User: The target is a TonB-dependent receptor from a Flavobacteriaceae bacterium.

Target sequence: MKISTKTRMIIATCLILTASISYSQQLITGNILDDSGKQIAFASVIEPETSFGTTTNKKGEFTLNIKKLPTKVTISSLNHIQKTIVVNSTENITVILQNRKKKKSSKE

Starting minibinder: SLDEFIEKVKKKIENFAPDIKENVEEYLDIVREYYEKNKDKEDEEELEEDLERSIRRFLRAAEAHQNEREALAAQ

Structure prediction before any mutation:
């Protein structure tokens, strides 16, 4: 009838770990750069198949919950050409977006 | 107009999670600043259309993030 404190802590720890696994989510992380190697803030990252998505922070970093791999992810940002990639692993990814070349240089 | 569209977006996100809402609002500020810097160069109508399109894509991503949160909270 008595259960030791150590056993109770082990059981509780296992329950916490099991609950975390029960979420069955795979997190991918990544960062978005322009073609000059600069971070792109506030890009959109969407998984078209599920309509899940996220946005990047000021440093161009994102975290996205993915149910299944492989999957397609569409990245877009202001003044950049939209890009769709195939994600095959949860390793950190780097996506490079091309600048739109519609702007003309102007004299100041 | 861009300002009218931004106002509609702000109303649409009013009840979003605070961190998601703040991220969208900060993005909207960046877009407005970009518009002010570039509206006098040329193609103002095209600029407004591009910026509204960019906002719609960002909003879709923010909505997807919000919907995921609501689904997890419901379970």
């Amino acid at each position: 009838m008595k259960i030791s404190t150590k056993t109770r802590m082990i059981i509780a720890t296992c329950l916490i770990l099991t609950a975390s696994i029960s979420y069955s989510q795979q997190l991918i992380t990544g960062n978005i750069l322009d073609d000059s190697g600069k971070q792109i803030a506030f890009a959109s990252v969407i998984e078209p198949e599920t309509s899940f998505g996220t946005t990047t922070n000021k440093k161009g970093e994102f975290t996205l919950n993915i149910k299944k791999l492989p999957t397609k992810v569409t990245i877009s940002s202001l003044n950049h050409i939209q890009k769709t990639i195939v994600v095959n692993s949860t390793e950190n990814i780097t996506v490079i977006l091309q600048n739109r070349k519609k702007k003309k240089s102007s004299k100041e | 107009s861009l300002d009218e569209f931004i106002e509609k977006v702000k109303k649409k996100i009013e009840n979003f999670a605070p961190d998601i809402k703040e991220n969208v609002e900060e993005y909207l500020d960046i877009v407005r600043e970009y518009y002010e810097k570039n509206k006098d160069k040329e193609d103002e109508e095209e600029l407004e259309e591009d910026l509204e399109r960019s906002i719609r894509r960002f909003l879709r991503a923010a909505e997807a993030h919000q919907n995921e949160r609501e689904a997890l909270a419901a379970q």

All structures and binding effects here are computed predictions, not measurements.

Can the variant with isoleucine 30 to tyrosine out-bind the starting design?

Expert: Yes, it is predicted to, by a wide margin. On binder helix 2, Ile30 rests against target Phe42, while Tyr30 reaches Ala41 too. The larger ring probably covers this hydrophobic patch better, though contacts also shift elsewhere: binder Asn23, for example, leaves Phe42 and gains a hydrogen bond to the backbone of target Thr56. This variant becomes the parent for further swaps.

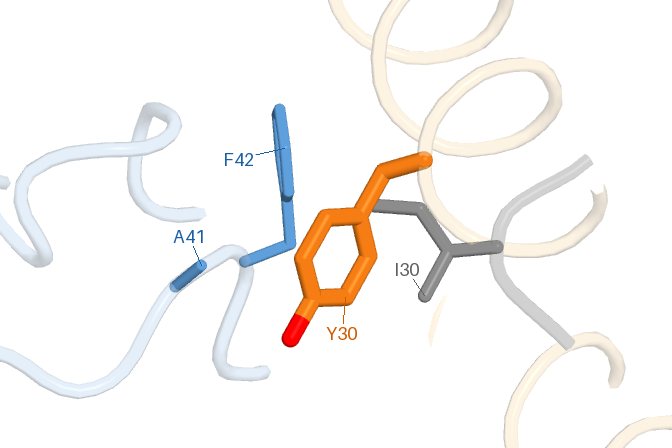
Isoleucine 30 (gray) to tyrosine (orange), with target Ala41 and Phe42 (blue). Each close-up shows one of several predicted models, with close polar atoms joined by dashes; the text goes by what most predictions agree on, which may be fewer bonds.

User: For binding, is alanine 64 to valine an upgrade or a downgrade?

Expert: A large predicted downgrade. Ala64, on helix 3, touches target Phe52. Valine adds target Gly53, but binder Tyr30 and Ser54 lose their respective contacts with target Ala41 and Leu78. The branched side chain may nudge the binder out of position.

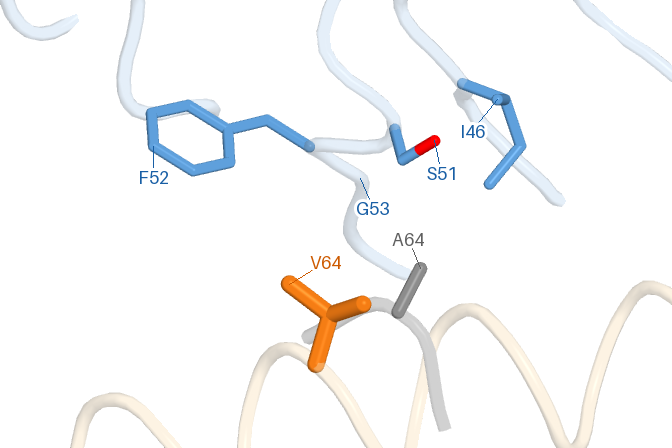
Alanine 64 to valine, with target Ile46, Ser51, Phe52 and Gly53.

User: Real talk, is tyrosine 27 to methionine bad news for binding?

Expert: No, good news: predicted binding rises. Both residues lean from helix 2 onto target Phe42, so the contacts alone don't explain the gain. Flexible methionine may fit the ring more closely. The parent now includes Met27.

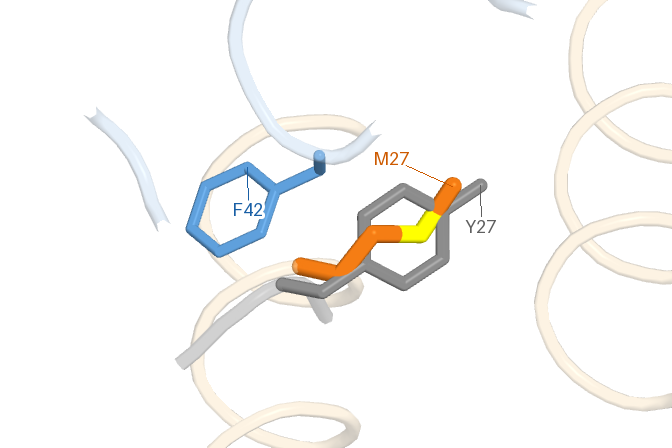
Tyrosine 27 to methionine, with target Phe42.

User: Could you check whether aspartate 50 to glutamate gives the target a stronger partner than the parent?

Expert: No, an equivalent one is predicted. Asp50, on helix 3, only grazes target Leu78. The longer glutamate settles against it without apparent benefit, so the parent keeps aspartate.

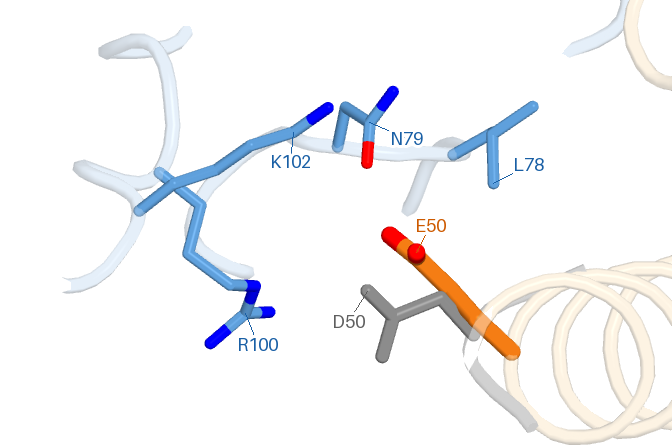
Aspartate 50 to glutamate, with target Leu78, Asn79, Arg100 and Lys102.

User: Briefly: alanine 64 to threonine and binding?

Expert: Impairs it, in the prediction. Threonine keeps the contact with target Phe52, adds Ser51 and hydrogen-bonds to the Gly53 backbone. Those gains may not repay the cost of fitting a larger, less helix-friendly residue here.

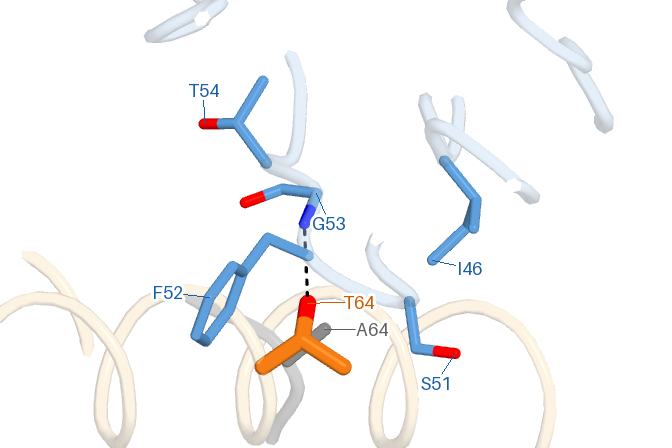
Alanine 64 to threonine, with target Ile46, Ser51, Phe52, Gly53 and Thr54.

User: Can the leucine 51 to tyrosine variant out-bind the parent?

Expert: No, it is predicted to fall short. Either side chain on helix 3 meets target Leu78, leaving the cause unclear. Leucine may simply nest against another leucine better than a rigid ring does.

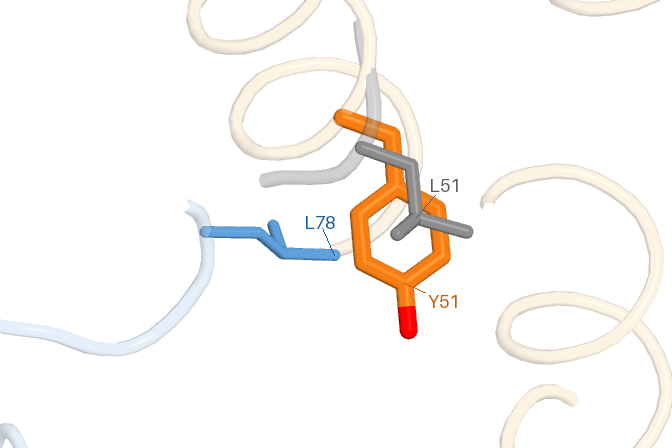
Leucine 51 to tyrosine, with target Leu78.

User: Is leucine 47 to isoleucine an upgrade or a downgrade?

Expert: Neither; the prediction is a sideways move. This helix 3 position makes no lasting contact with the target in either form, and Leu47 stays.

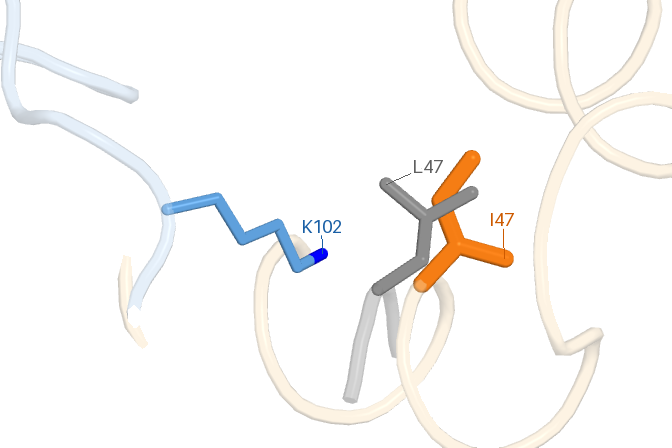
Leucine 47 to isoleucine, with target Lys102.

User: Is phenylalanine 58 to leucine bad news for binding?

Expert: Yes, predicted binding suffers badly. Phe58, on helix 3, lies against target Phe42, Ala43 and Thr55, and its backbone hydrogen-bonds to target Ser44. With leucine, the binder cannot be placed reliably, so its new contacts are unknown. The ring likely provides an anchor that the smaller side chain cannot.

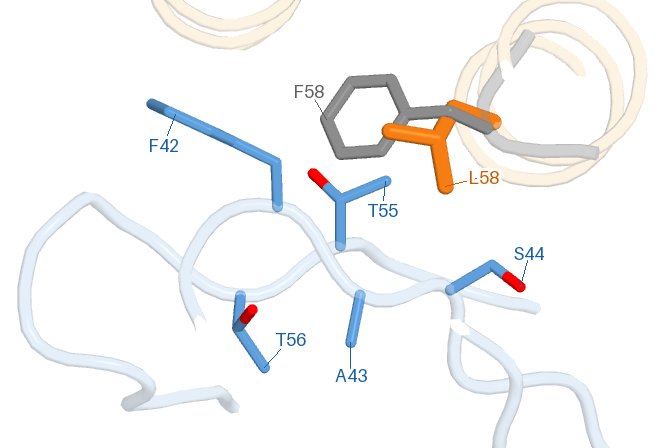
Phenylalanine 58 to leucine, with target Phe42, Ala43, Ser44, Thr55 and Thr56.

User: Does methionine 27 to leucine give the target a stronger partner?

Expert: No, a much weaker one is predicted. Leucine still touches target Phe42, so no lost contact accounts for the drop. Since tyrosine also trails methionine, the site seems to prefer a slender, unbranched chain; being hydrophobic is not enough.

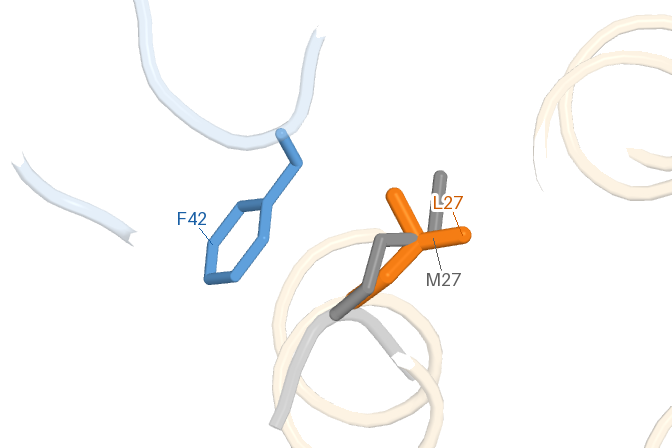
Methionine 27 to leucine, with target Phe42.

User: Briefly: glutamate 68 to glutamine and binding?

Expert: Improves it, as modelled. Both residues, on helix 3, lie against target Phe52 and Asn65, but the hydrogen bond to Asn65 now goes to its backbone. Glutamine's amide can donate to a backbone carbonyl, which charged glutamate cannot, and it may be easier to bury beside an aromatic ring. Gln68 joins the parent.

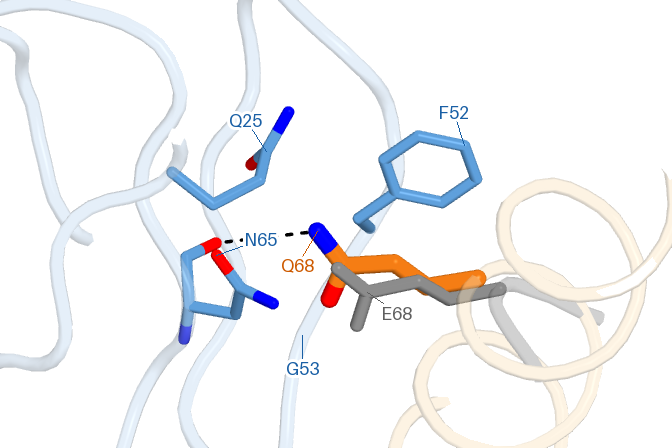
Glutamate 68 to glutamine, with target Gln25, Phe52, Gly53 and Asn65.

User: Can the alanine 64 to isoleucine variant out-bind this parent?

Expert: No, its predicted binding falls short. Isoleucine touches target Gly53 as well as Phe52, but binder Gln68 stops packing against target Asn65. Extra bulk may disturb the fit one helical turn away.

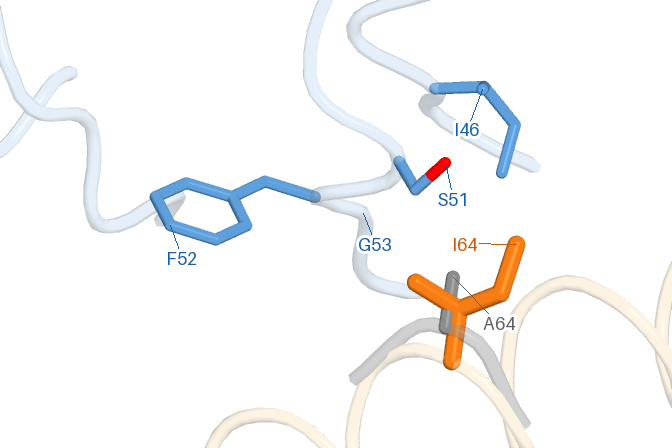
Alanine 64 to isoleucine, with target Ile46, Ser51, Phe52 and Gly53.

User: Is alanine 71 to glycine an upgrade or a downgrade?

Expert: A predicted downgrade. Ala71, on helix 3, brushes target Phe52. Glycine loses that touch, and binder Ala64 slips from Phe52 to target Gly53. Glycine's flexibility may also loosen the helix.

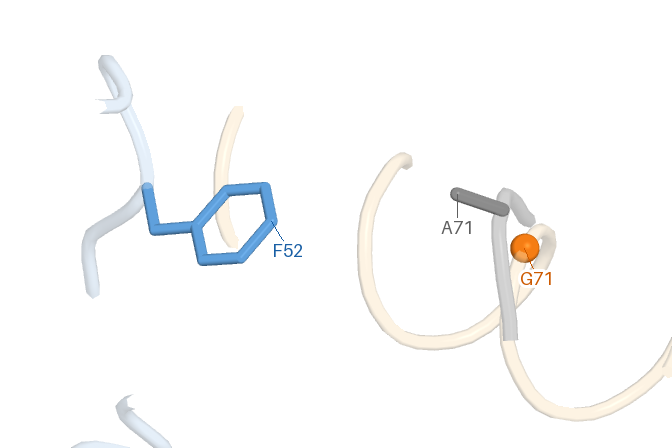
Alanine 71 to glycine, with target Phe52.

User: Real talk, is leucine 72 to histidine bad news?

Expert: Yes, computed binding suffers. Leu72, near the end of helix 3, sits against target Gln25, which histidine hardly reaches. Binder Gln68 also loses its packing against target Asn65. The more polar ring probably seats this end of the helix less well.

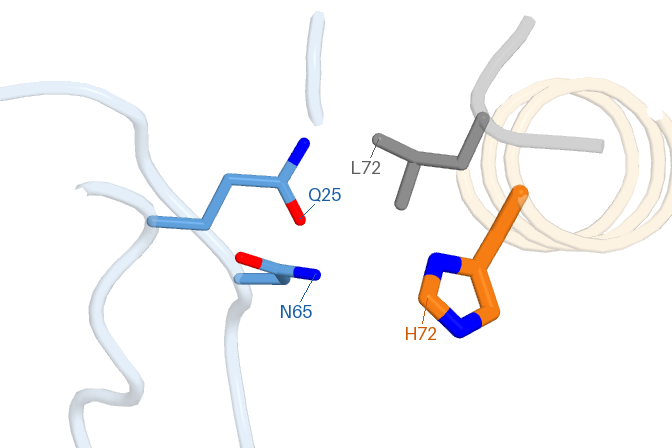
Leucine 72 to histidine, with target Gln25 and Asn65.

User: Could you check whether asparagine 23 to valine gives the target a stronger partner?

Expert: No, an equivalent one, by prediction. Asn23, on helix 2, hydrogen-bonds to target Thr55 and the Thr56 backbone. Valine trades those bonds for hydrophobic contact with target Phe42, apparently an even exchange. The parent retains Asn23.

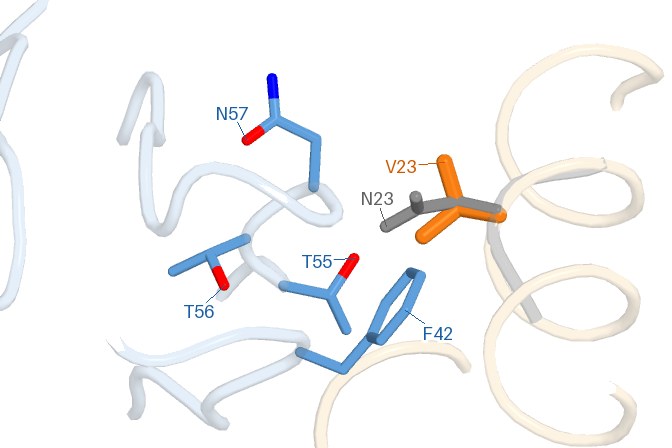
Asparagine 23 to valine, with target Phe42, Thr55, Thr56 and Asn57.

User: Briefly: glutamate 46 to valine and binding?

Expert: No predicted effect to speak of. Binder Glu46, on helix 3, only skims target Lys103, and valine holds no contact, so there seems little to lose. The swap is not kept.

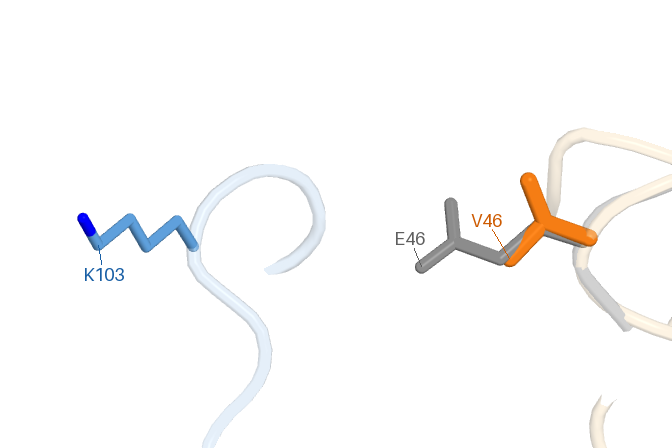
Glutamate 46 to valine, with target Lys103.

User: Can the alanine 64 to tryptophan variant out-bind the parent?

Expert: No, it is expected to fall short. Tryptophan spreads beyond target Phe52 onto Ile46 and Ser51, but binder His65 loses its hydrogen bond to target Thr54. Like valine, threonine and isoleucine, it adds local contacts yet fares worse, suggesting that the helix needs a close approach here.

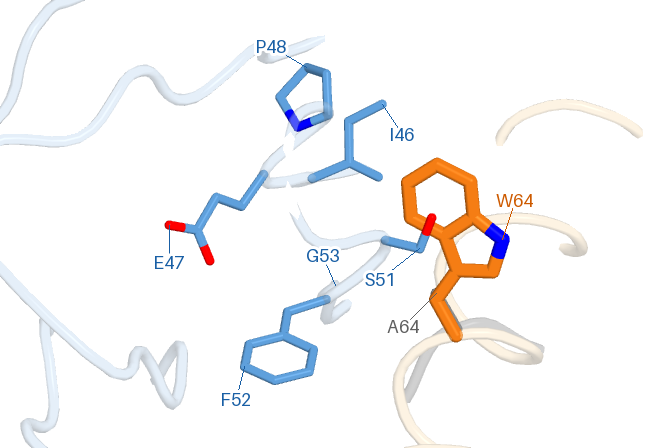
Alanine 64 to tryptophan, with target Ile46, Glu47, Pro48, Ser51, Phe52 and Gly53.

User: Is glutamate 42 to lysine an upgrade or a downgrade?

Expert: Neither; predicted binding moves sideways. Glu42, in a binder loop, forms a salt bridge with target Lys102, and lysine has no stable partner. The bridge apparently contributes little, as is common for charge pairs exposed to water. The parent is unchanged.

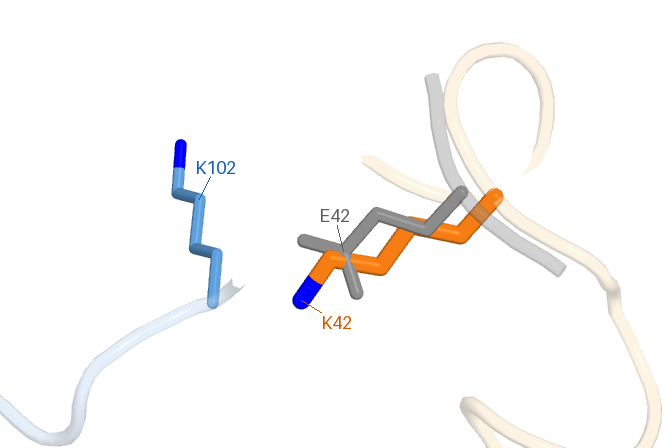
Glutamate 42 to lysine, with target Lys102.

User: Is glutamine 68 to alanine bad news for binding?

Expert: Yes, modelled binding suffers. Alanine gives up the contacts with target Phe52 and Asn65, including the backbone hydrogen bond, presumably because it is too short. Binder Ala64 gains a contact with target Gly53, which doesn't make up the difference.

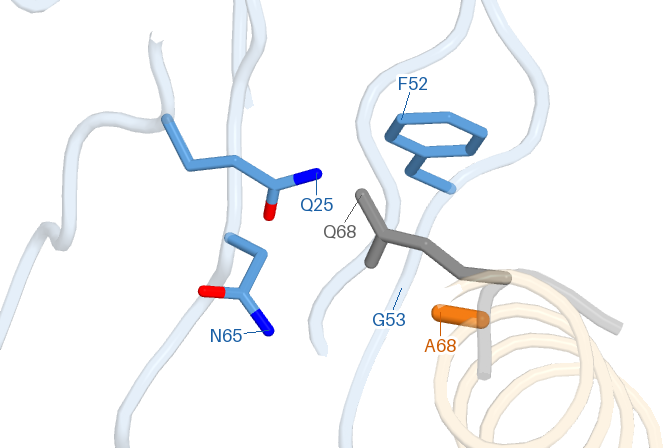
Glutamine 68 to alanine, with target Gln25, Phe52, Gly53 and Asn65.

User: Which design comes out best overall?

Expert: The one combining isoleucine 30 to tyrosine, tyrosine 27 to methionine and glutamate 68 to glutamine. It is predicted to bind far better than the starting design, and its interface is modelled with confidence.

Final sequence: SLDEFIEKVKKKIENFAPDIKENVEEMLDYVREYYEKNKDKEDEEELEEDLERSIRRFLRAAEAHQNQREALAAQ

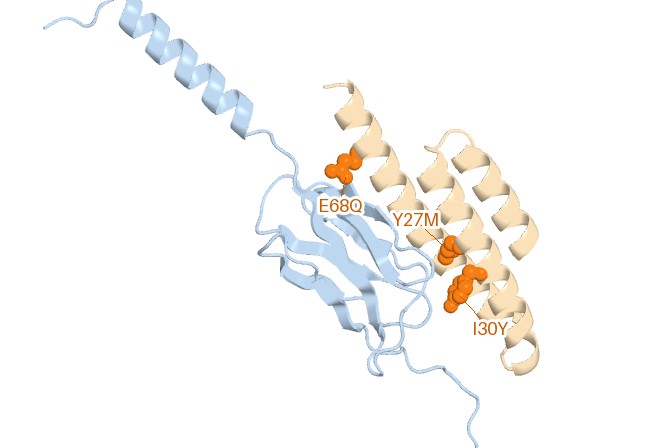
The final complex, with the target pale blue, the binder pale orange and the changed side chains Met27, Tyr30 and Gln68 as orange spheres.

User: What does this target want from a binder?

Expert: The predictions favor a closely fitted hydrophobic cluster around target Phe42. The binder supplies an aromatic ring at Phe58, another at Tyr30 that extends to target Ala41, and a flexible, unbranched chain at Met27. Leucine at 27 or 58 is very costly.

Around target Phe52, they favor a small alanine at binder position 64 and a long, neutral amide at 68 that reaches the backbone of target Asn65. Binder Ala71 and Leu72 support that end of the helix, while binder Leu51 suits target Leu78.

They argue against enlarging binder residue 64, shortening 68 to alanine or restoring its negative charge, and placing tyrosine at 51, glycine at 71 or histidine at 72. The swaps tried at binder positions 23, 42, 46, 47 and 50 make little difference. On this surface, predicted binding seems to depend more on how well a side chain fits than on how many neighbors it touches.